# Shaping a nanobody against a GPW/gp25 family protein

The target, a GPW/gp25 family protein from Piscirickettsiaceae: MNRTTGKVLSGIDHLRQRIADVLTTPMGTRVMRRDYGSRVFELIDNPMNERFKVEITMAVYEAFKSPVNGLYDLTLISVSVTANTSGQSFIDIEGKYVPTGEMLKLEQIAL

The starting nanobody: QVQLQESGGGLVQPGGSLRLSCAASGDTFSIYLMGWYRQAPGHQRELVAVKIGDGVSKYTESVKGRFTISRDNARKMVYLQMNSLKPEDTAVYYCNALDEENRNFLREENLYWGQGTQVTVSS

In silico complex, binder last:
């Protein structure tokens, strides 16, 4: 929340930012939280075939299961991974938003 | 240490449905992922669907919206519900599993495999 501007990030926008932070933070890079992050960013340099997409999906699942990452307000249901023509990778996440019980699609989370 | 047995294959008309089942036996307490591959004559085995842990599913694009993978951990079963079947879905379908201690999907030697069940879609 930015108190000086009077704007409050919505719960979903804040969740999206936290997910992106976890997925783009290699584990072991924070002194006080060495288990924070994921192995996702280490995988995205590989060719984006179906087997690597499963491995990335496993890495996202592992990141959501790790308590240190604090992603408890979304119950993960599915993950899709794509890349654009410039090689930039994105994920789409579908899950259940725990505070409301509603299904959410969080699209085009940049890696 | 893990044995996989498929069932439910058969001959079906285009637009029809089949449900494949795979029973796991042996040391099944540590299964991390279960899934399905298929192989058509003259083709490499290709991924169809996987179920990771307690809820995450991934499908290859050609089956999204038509196939549903589900898992019954109590019965050590994985299922593949196949709807709106097309001739292109004709293949031998193999069940697979990945152990918790060997969670590297990129290495085929880490996967347990069933013997396969034939699915034929033809008018």
């Amino acid at each position: 929340m930015n108190r000086t501007t009077g704007k409050v990030l919505s719960g979903i926008d804040h969740l999206r930012q936290r997910i992106a932070d976890v997925l783009t933070t290699p584990m072991g890079t924070r002194v006080m939280r060495r288990d924070y992050g994921s192995r996702v960013f280490e995988l995205i340099d590989n060719p984006m075939n179906e087997r690597f997409k499963v491995e990335i999906t496993m890495a996202v699942y592992e990141a959501f299961k790790s308590p240190v990452n604090g992603l408890y307000d979304l119950t993960l249901i599915s993950v899709s991974v794509t890349a654009n023509t410039s090689g930039q990778s994105f994920i789409d996440i579908e899950g259940k938003y725990v505070p409301t019980g509603e299904m959410l699609k969080l699209e085009q989370i940049a890696l | 240490q893990v044995q996989l047995q498929e069932s439910g294959g058969g001959l079906v008309q285009p637009g029809g449905s089949l449900r494949l089942s795979c029973a796991a036996s042996g040391d099944t307490f540590s299964i991390y992922l279960m899934g399905w591959y298929r192989q058509a004559p003259g083709h490499q085995r290709e991924l169809v669907a996987v179920k990771i842990g307690d809820g995450v599913s991934k499908y290859t694009e050609s089956v999204k919206g038509r196939f549903t993978i589900s898992r019954d951990n109590a019965r050590k079963m994985v299922y593949l519900q196949m709807n709106s079947l097309k001739p292109e879905d004709t293949a031998v379908y193999y069940c697979n599993a990945l152990d918790e201690e060997n969670r590297n999907f990129l290495r085929e030697e880490n996967l347990y495999w069933g013997q396969g069940t034939q699915v034929t879609v033809s008018s």

The site combines a helical surface with a neighbouring strand. The binder's CDR1 and CDR2 loops gather around target Met58 and Tyr61, CDR2 also meets the strand at target Ile77, and CDR3 lies against target Arg51 and Glu55. Numbering is sequential along each chain and follows no antibody scheme.

All structures and binding outcomes here are computed predictions, with nothing measured. Each variant is built on, and compared with, the best design so far, called the template.

## CDR2 beside the strand

Binder Val56 rests on target Tyr61 and Leu76, while binder Ser57 hydrogen-bonds backbone to backbone with target Ile77. What is the expected effect of V56I with S57E? The pair is expected to diminish binding, so the starting design stays. The variant cannot be placed reliably on the target, and neither change can be blamed alone.

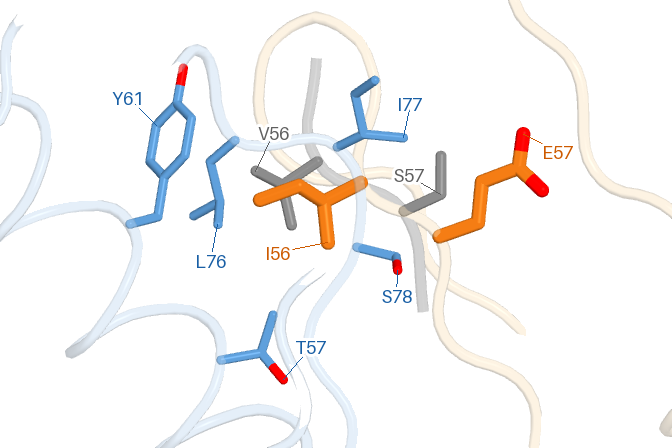
V56I and S57E near target Tyr61, Leu76 and Ile77, with old side chains gray, new ones orange and target residues blue. Dashes in these pictures mark polar contacts in a single prediction; a bond that most other predictions lack is treated as absent in the text.

Does V56P, at that same spot on target Tyr61 and Leu76, reduce binding? No, predicted binding increases, and this becomes the template. Proline keeps both contacts and adds target Thr57. Its ring restricts the backbone, which may hold CDR2 in a shape that suits the site.

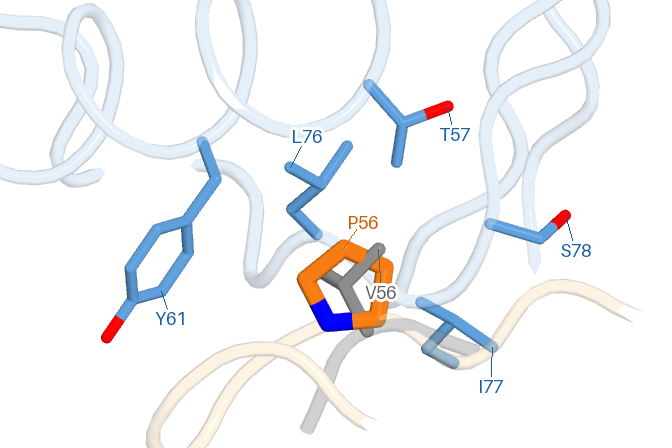
V56P beside target Thr57, Tyr61 and Leu76.

Binder Gly53 only grazes target Tyr61. Does G53V loosen the binder's hold? No, the modelled hold becomes firmer, and the change is kept. Valine also just grazes that ring, but binder Pro56 now reaches target Val79, and binder Ser57 gains a backbone hydrogen bond to it. Binder Asp54 loses its bonds to target Tyr61. The benefit may come from the loop settling along the strand.

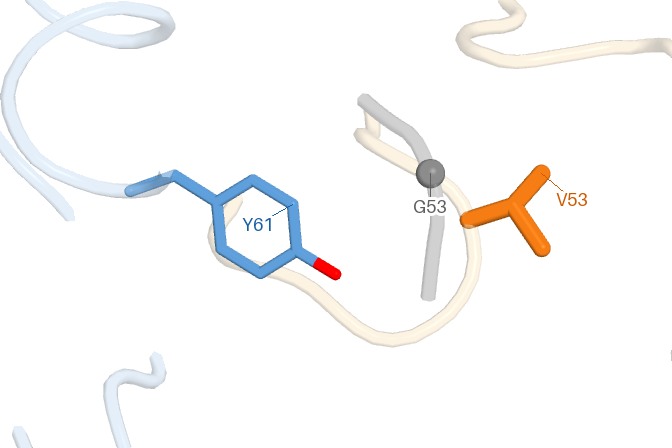
G53V beside target Tyr61.

## The CDR2 turn and CDR3

Binder Gly55 brushes target Tyr61 and Leu76, and binder Asn104 brushes target Glu55. What should we expect from G55Y with N104G? Predicted binding falls sharply, and both are dropped. No dependable complex emerges. Removing one glycine could strain the turn and adding another could loosen CDR3, but the pair cannot separate these effects.

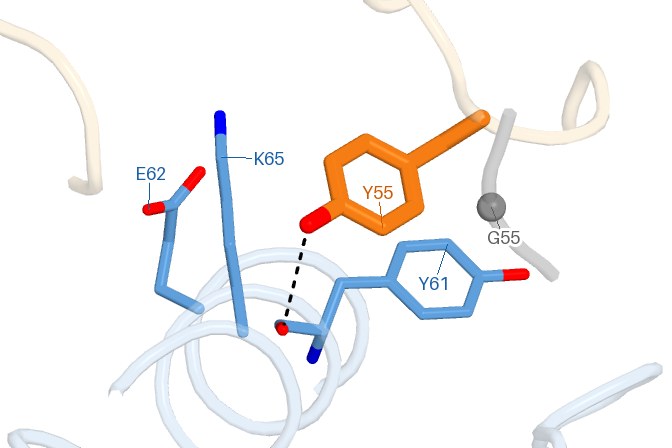
G55Y near target Tyr61, Glu62 and Lys65.

In this template, binder Glu108 makes only slight contact with target Arg51. Does E108D reduce binding? Yes, predicted binding drops greatly, so glutamate stays. The shorter aspartate does form a salt bridge with Arg51, but CDR2 loses its packing against target Ser78 and Val79 and its backbone bond to Val79. The strand plausibly matters more than the added charge pair.

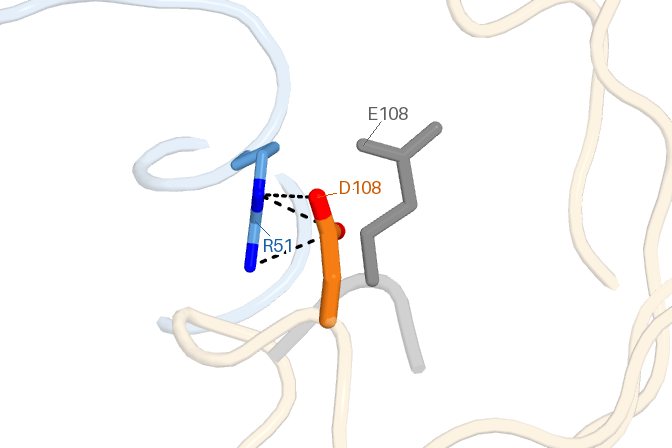
E108D beside target Arg51.

## Around target Tyr61

Binder Tyr32 lies against target Met58 and Tyr61, while binder Pro56 now spans target Tyr61, Leu76, Ser78 and Val79. Do Y32L and P56Y weaken the hold? Yes, the computed hold is far weaker, and the template stands. With no trustworthy placement, contacts cannot show which change is responsible.

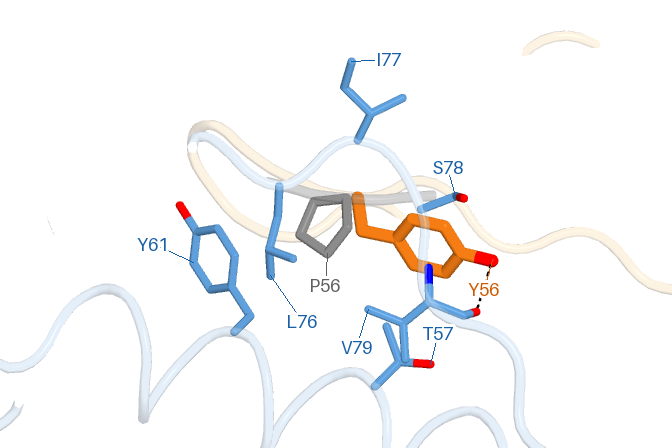
P56Y near target Tyr61, Leu76, Ser78 and Val79.

What is the expected effect of P56V alone, returning that well-surrounded proline to the original valine? It is expected to diminish binding greatly, so proline stays. Valine touches only target Tyr61, and binder Ser57 loses its bond to target Val79. This supports the idea that proline positions the loop for strand pairing.

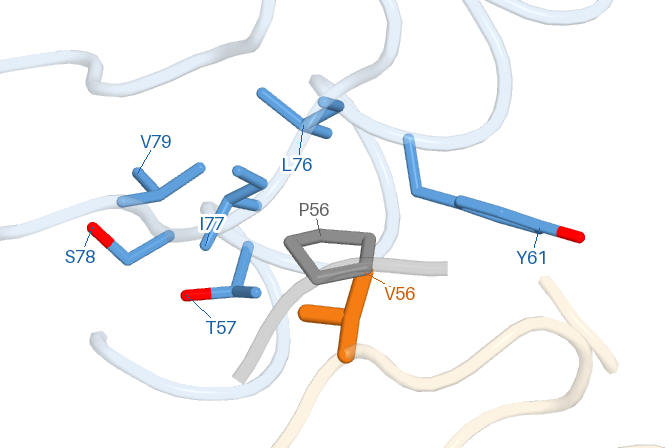
P56V near target Tyr61, Leu76 and Val79.

## The helix around target Lys53

Binder Lys58 forms a salt bridge with target Glu50 and leans on target Lys53 and Thr57. Does K58L reduce binding? No, predicted binding holds about level, and the template is unchanged. Leucine keeps the packing without the charge, suggesting that the salt bridge is dispensable.

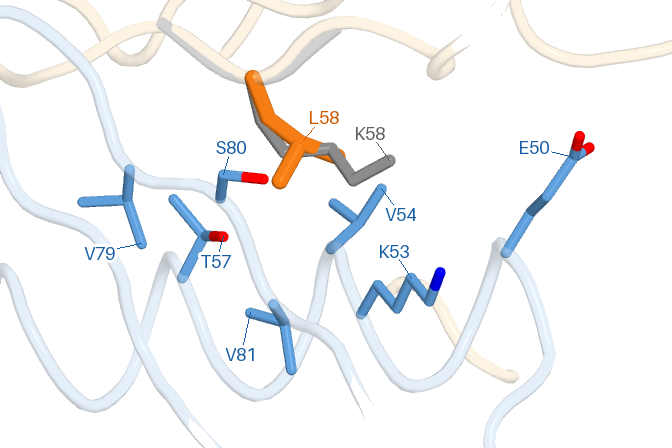
K58L near target Glu50, Lys53 and Thr57.

Now pair K58L with N104Q, lengthening the binder asparagine that skims target Glu55. Is the hold reduced? No, the predicted hold becomes firmer, and both changes enter the template. Binder Leu58 sits against target Lys53 and Val54, while binder Gln104 meets target Arg39 through packing and a backbone hydrogen bond. Since K58L alone is neutral, N104Q appears to make the difference, at least alongside leucine, perhaps by giving CDR3 another anchor.

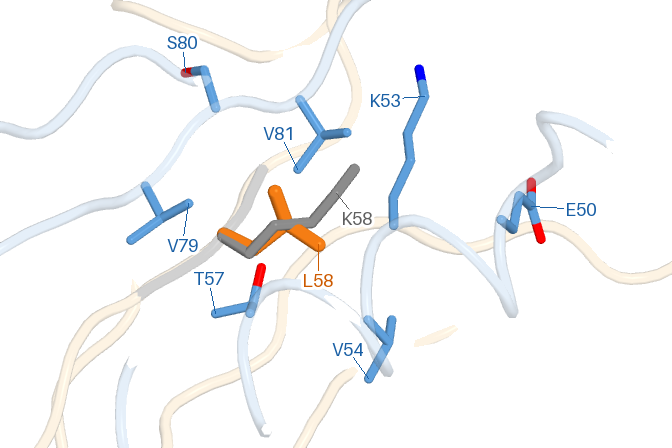
K58L near target Lys53, Val54 and Thr57.

## CDR1 and CDR3 on the helices

Binder Tyr32 covers target Met58, Tyr61 and Glu62, and hydrogen-bonds to that glutamate. What is Y32A expected to do? It is expected to diminish binding, and is set aside. Alanine makes no lasting contact, probably because it lacks both the ring that spans this surface and the hydroxyl at its tip.

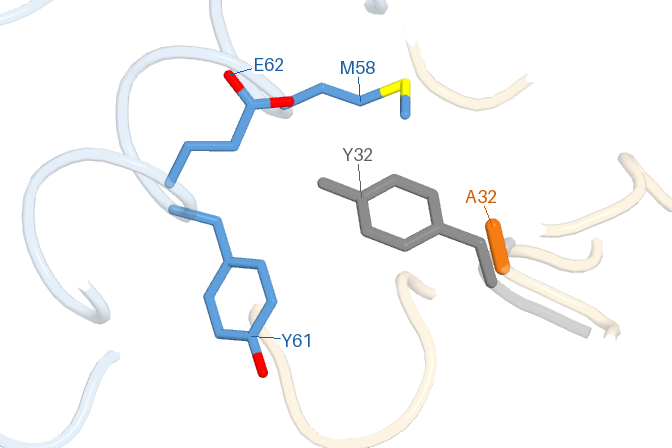
Y32A near target Met58, Tyr61 and Glu62.

Y32R replaces that same tyrosine, and L58V shortens the binder leucine lying on target Lys53 and Val54. Together, do they reduce binding? Yes, the predicted loss is large, and neither is kept. Binder Arg32 forms a salt bridge with target Glu62 but lacks the ring's packing, while binder Val58 shifts to target Thr57. Lost packing at either position could be responsible.

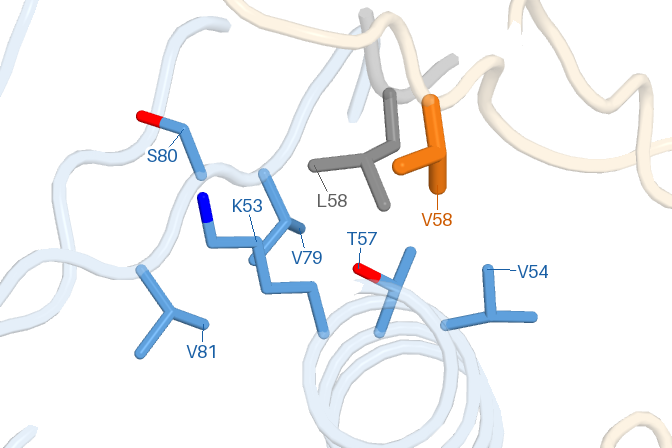
L58V near target Lys53, Val54 and Thr57.

Binder Phe105 rests against target Arg39 and Leu43. Does F105D loosen the hold? No, the modelled hold is essentially unaffected, though the template keeps phenylalanine. Aspartate finds no stable partner, but binder Gln104 picks up target Glu62 and binder Leu106 picks up target Met58. CDR3 may compensate by rearranging.

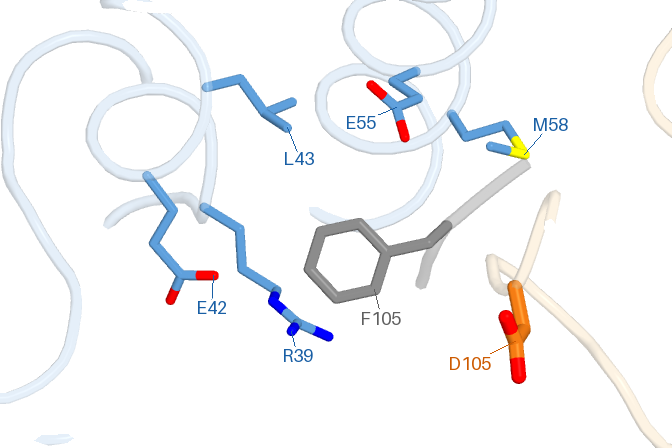
F105D near target Arg39, Glu42 and Leu43.

## The CDR2 turn and its partners

Binder Gly55 has only glancing contact with target Tyr61 and Leu76. What is the expected effect of adding a methyl group with G55A? Binding is expected to fall steeply, so glycine stays. No reliable bound arrangement appears. The turn may need backbone angles that glycine adopts more easily than other residues.

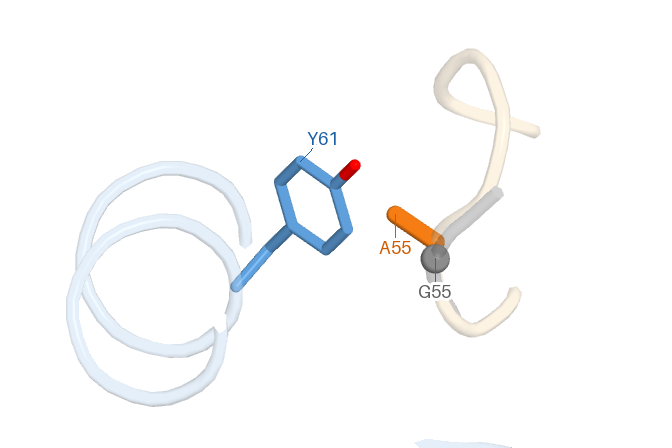
G55A beside target Tyr61.

Does G55V, placing a branched side chain at that lightly touching position, reduce binding? Yes, predicted binding is far weaker, and the change is discarded. The complex is again uncertain, consistent with a turn that tolerates side chains poorly.

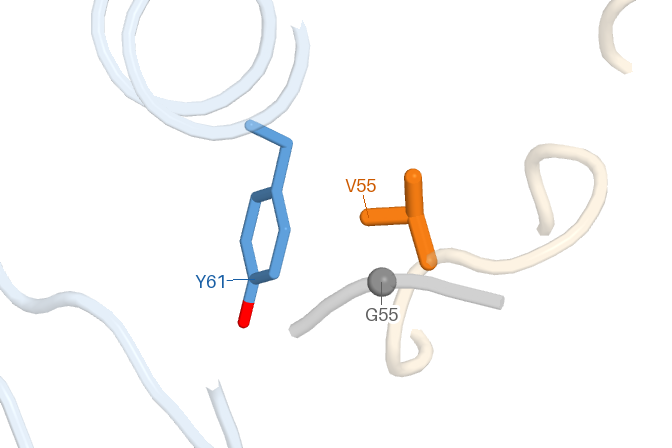
G55V beside target Tyr61.

Binder Pro56 bridges target Tyr61 and the strand, while binder Phe105 meets target Arg39 and Leu43. Do P56Y and F105K weaken the hold? Yes, the computed hold is greatly reduced, and the template stands. There is no convincing placement to inspect. The earlier single changes cast suspicion on losing proline, though a lysine near target Arg39 could also hurt.

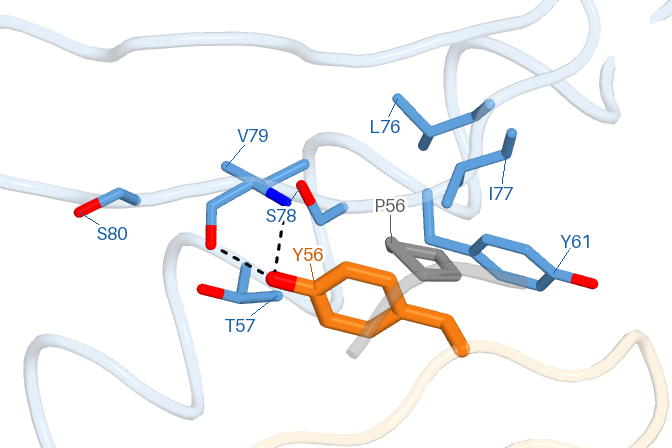
P56Y near target Tyr61, Leu76, Val79 and Ser80.

What should we expect if those same two contacts receive large hydrophobic residues, through P56L and F105W? They are expected to diminish binding, and neither is adopted. Yet leucine keeps proline's partners and adds target Thr57 and Val60, while tryptophan adds target Glu55. The contacts do not explain the loss, although giving up proline's rigidity might.

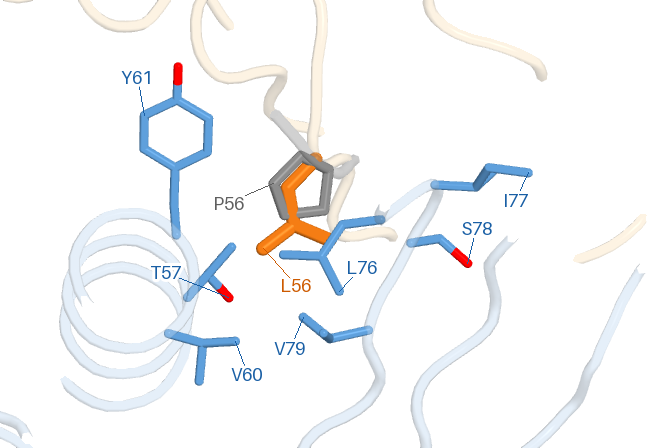
P56L near target Thr57, Val60, Tyr61 and Val79.

## The patch at target Met58 and Tyr61

Binder Ile52 nestles against target Thr57, Met58 and Tyr61. Does I52N reduce binding? Yes, predicted binding drops severely, so isoleucine stays. The variant's position on the target is uncertain. A polar amide is probably costly to bury on this largely nonpolar patch.

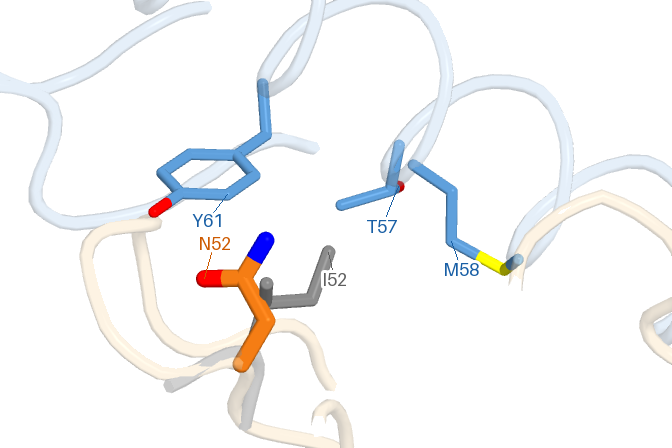
I52N, laid onto the template's pose, near target Thr57, Met58 and Tyr61.

Does Y32D, replacing the binder ring over target Met58, Tyr61 and Glu62, loosen the hold? Yes, the predicted hold is much weaker, and tyrosine stays. Aspartate keeps no consistent contact. Besides losing the ring's packing, it may be repelled by target Glu62.

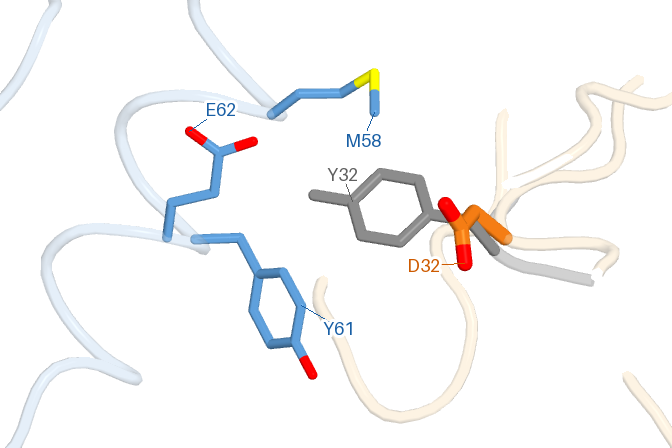
Y32D near target Met58, Tyr61 and Glu62.

## The whole interface

The best design carries G53V, V56P, K58L and N104Q, and is predicted to bind far better than the start, with a confidently modelled interface.

Its sequence: QVQLQESGGGLVQPGGSLRLSCAASGDTFSIYLMGWYRQAPGHQRELVAVKIVDGPSLYTESVKGRFTISRDNARKMVYLQMNSLKPEDTAVYYCNALDEENRQFLREENLYWGQGTQVTVSS

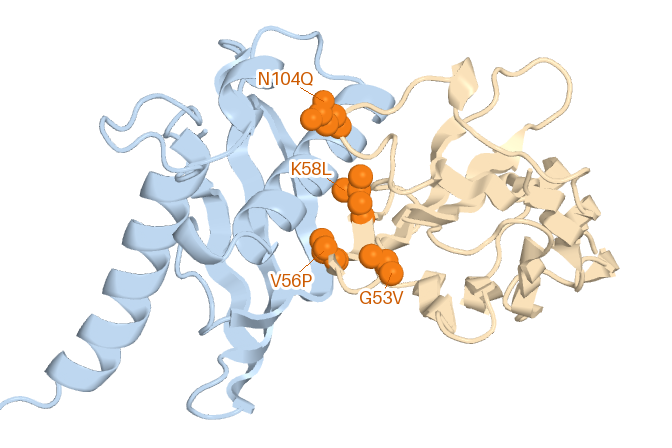
The final complex, with the target pale blue, the binder pale orange and side chains that differ from the start as orange spheres.

The predictions favor a binder that covers target Met58 and Tyr61 with aromatic and aliphatic side chains, here Tyr32 and Ile52. They also favor a CDR2 turn with Val53, Gly55 and Pro56, which appears to align the backbone of binder Ser57 with target Ile77 and Val79. Binder Gln104 helps near target Arg39 when accompanied by binder Leu58. There is more freedom at binder position 58, which accepts lysine or leucine, and at 105, which tolerates aspartate.

They argue against adding a side chain at binder position 55, replacing Pro56, making position 52 polar, or putting a small or acidic residue at 32. In these models, a new salt bridge is poor compensation for disturbing the strand pairing or the packing on the helix.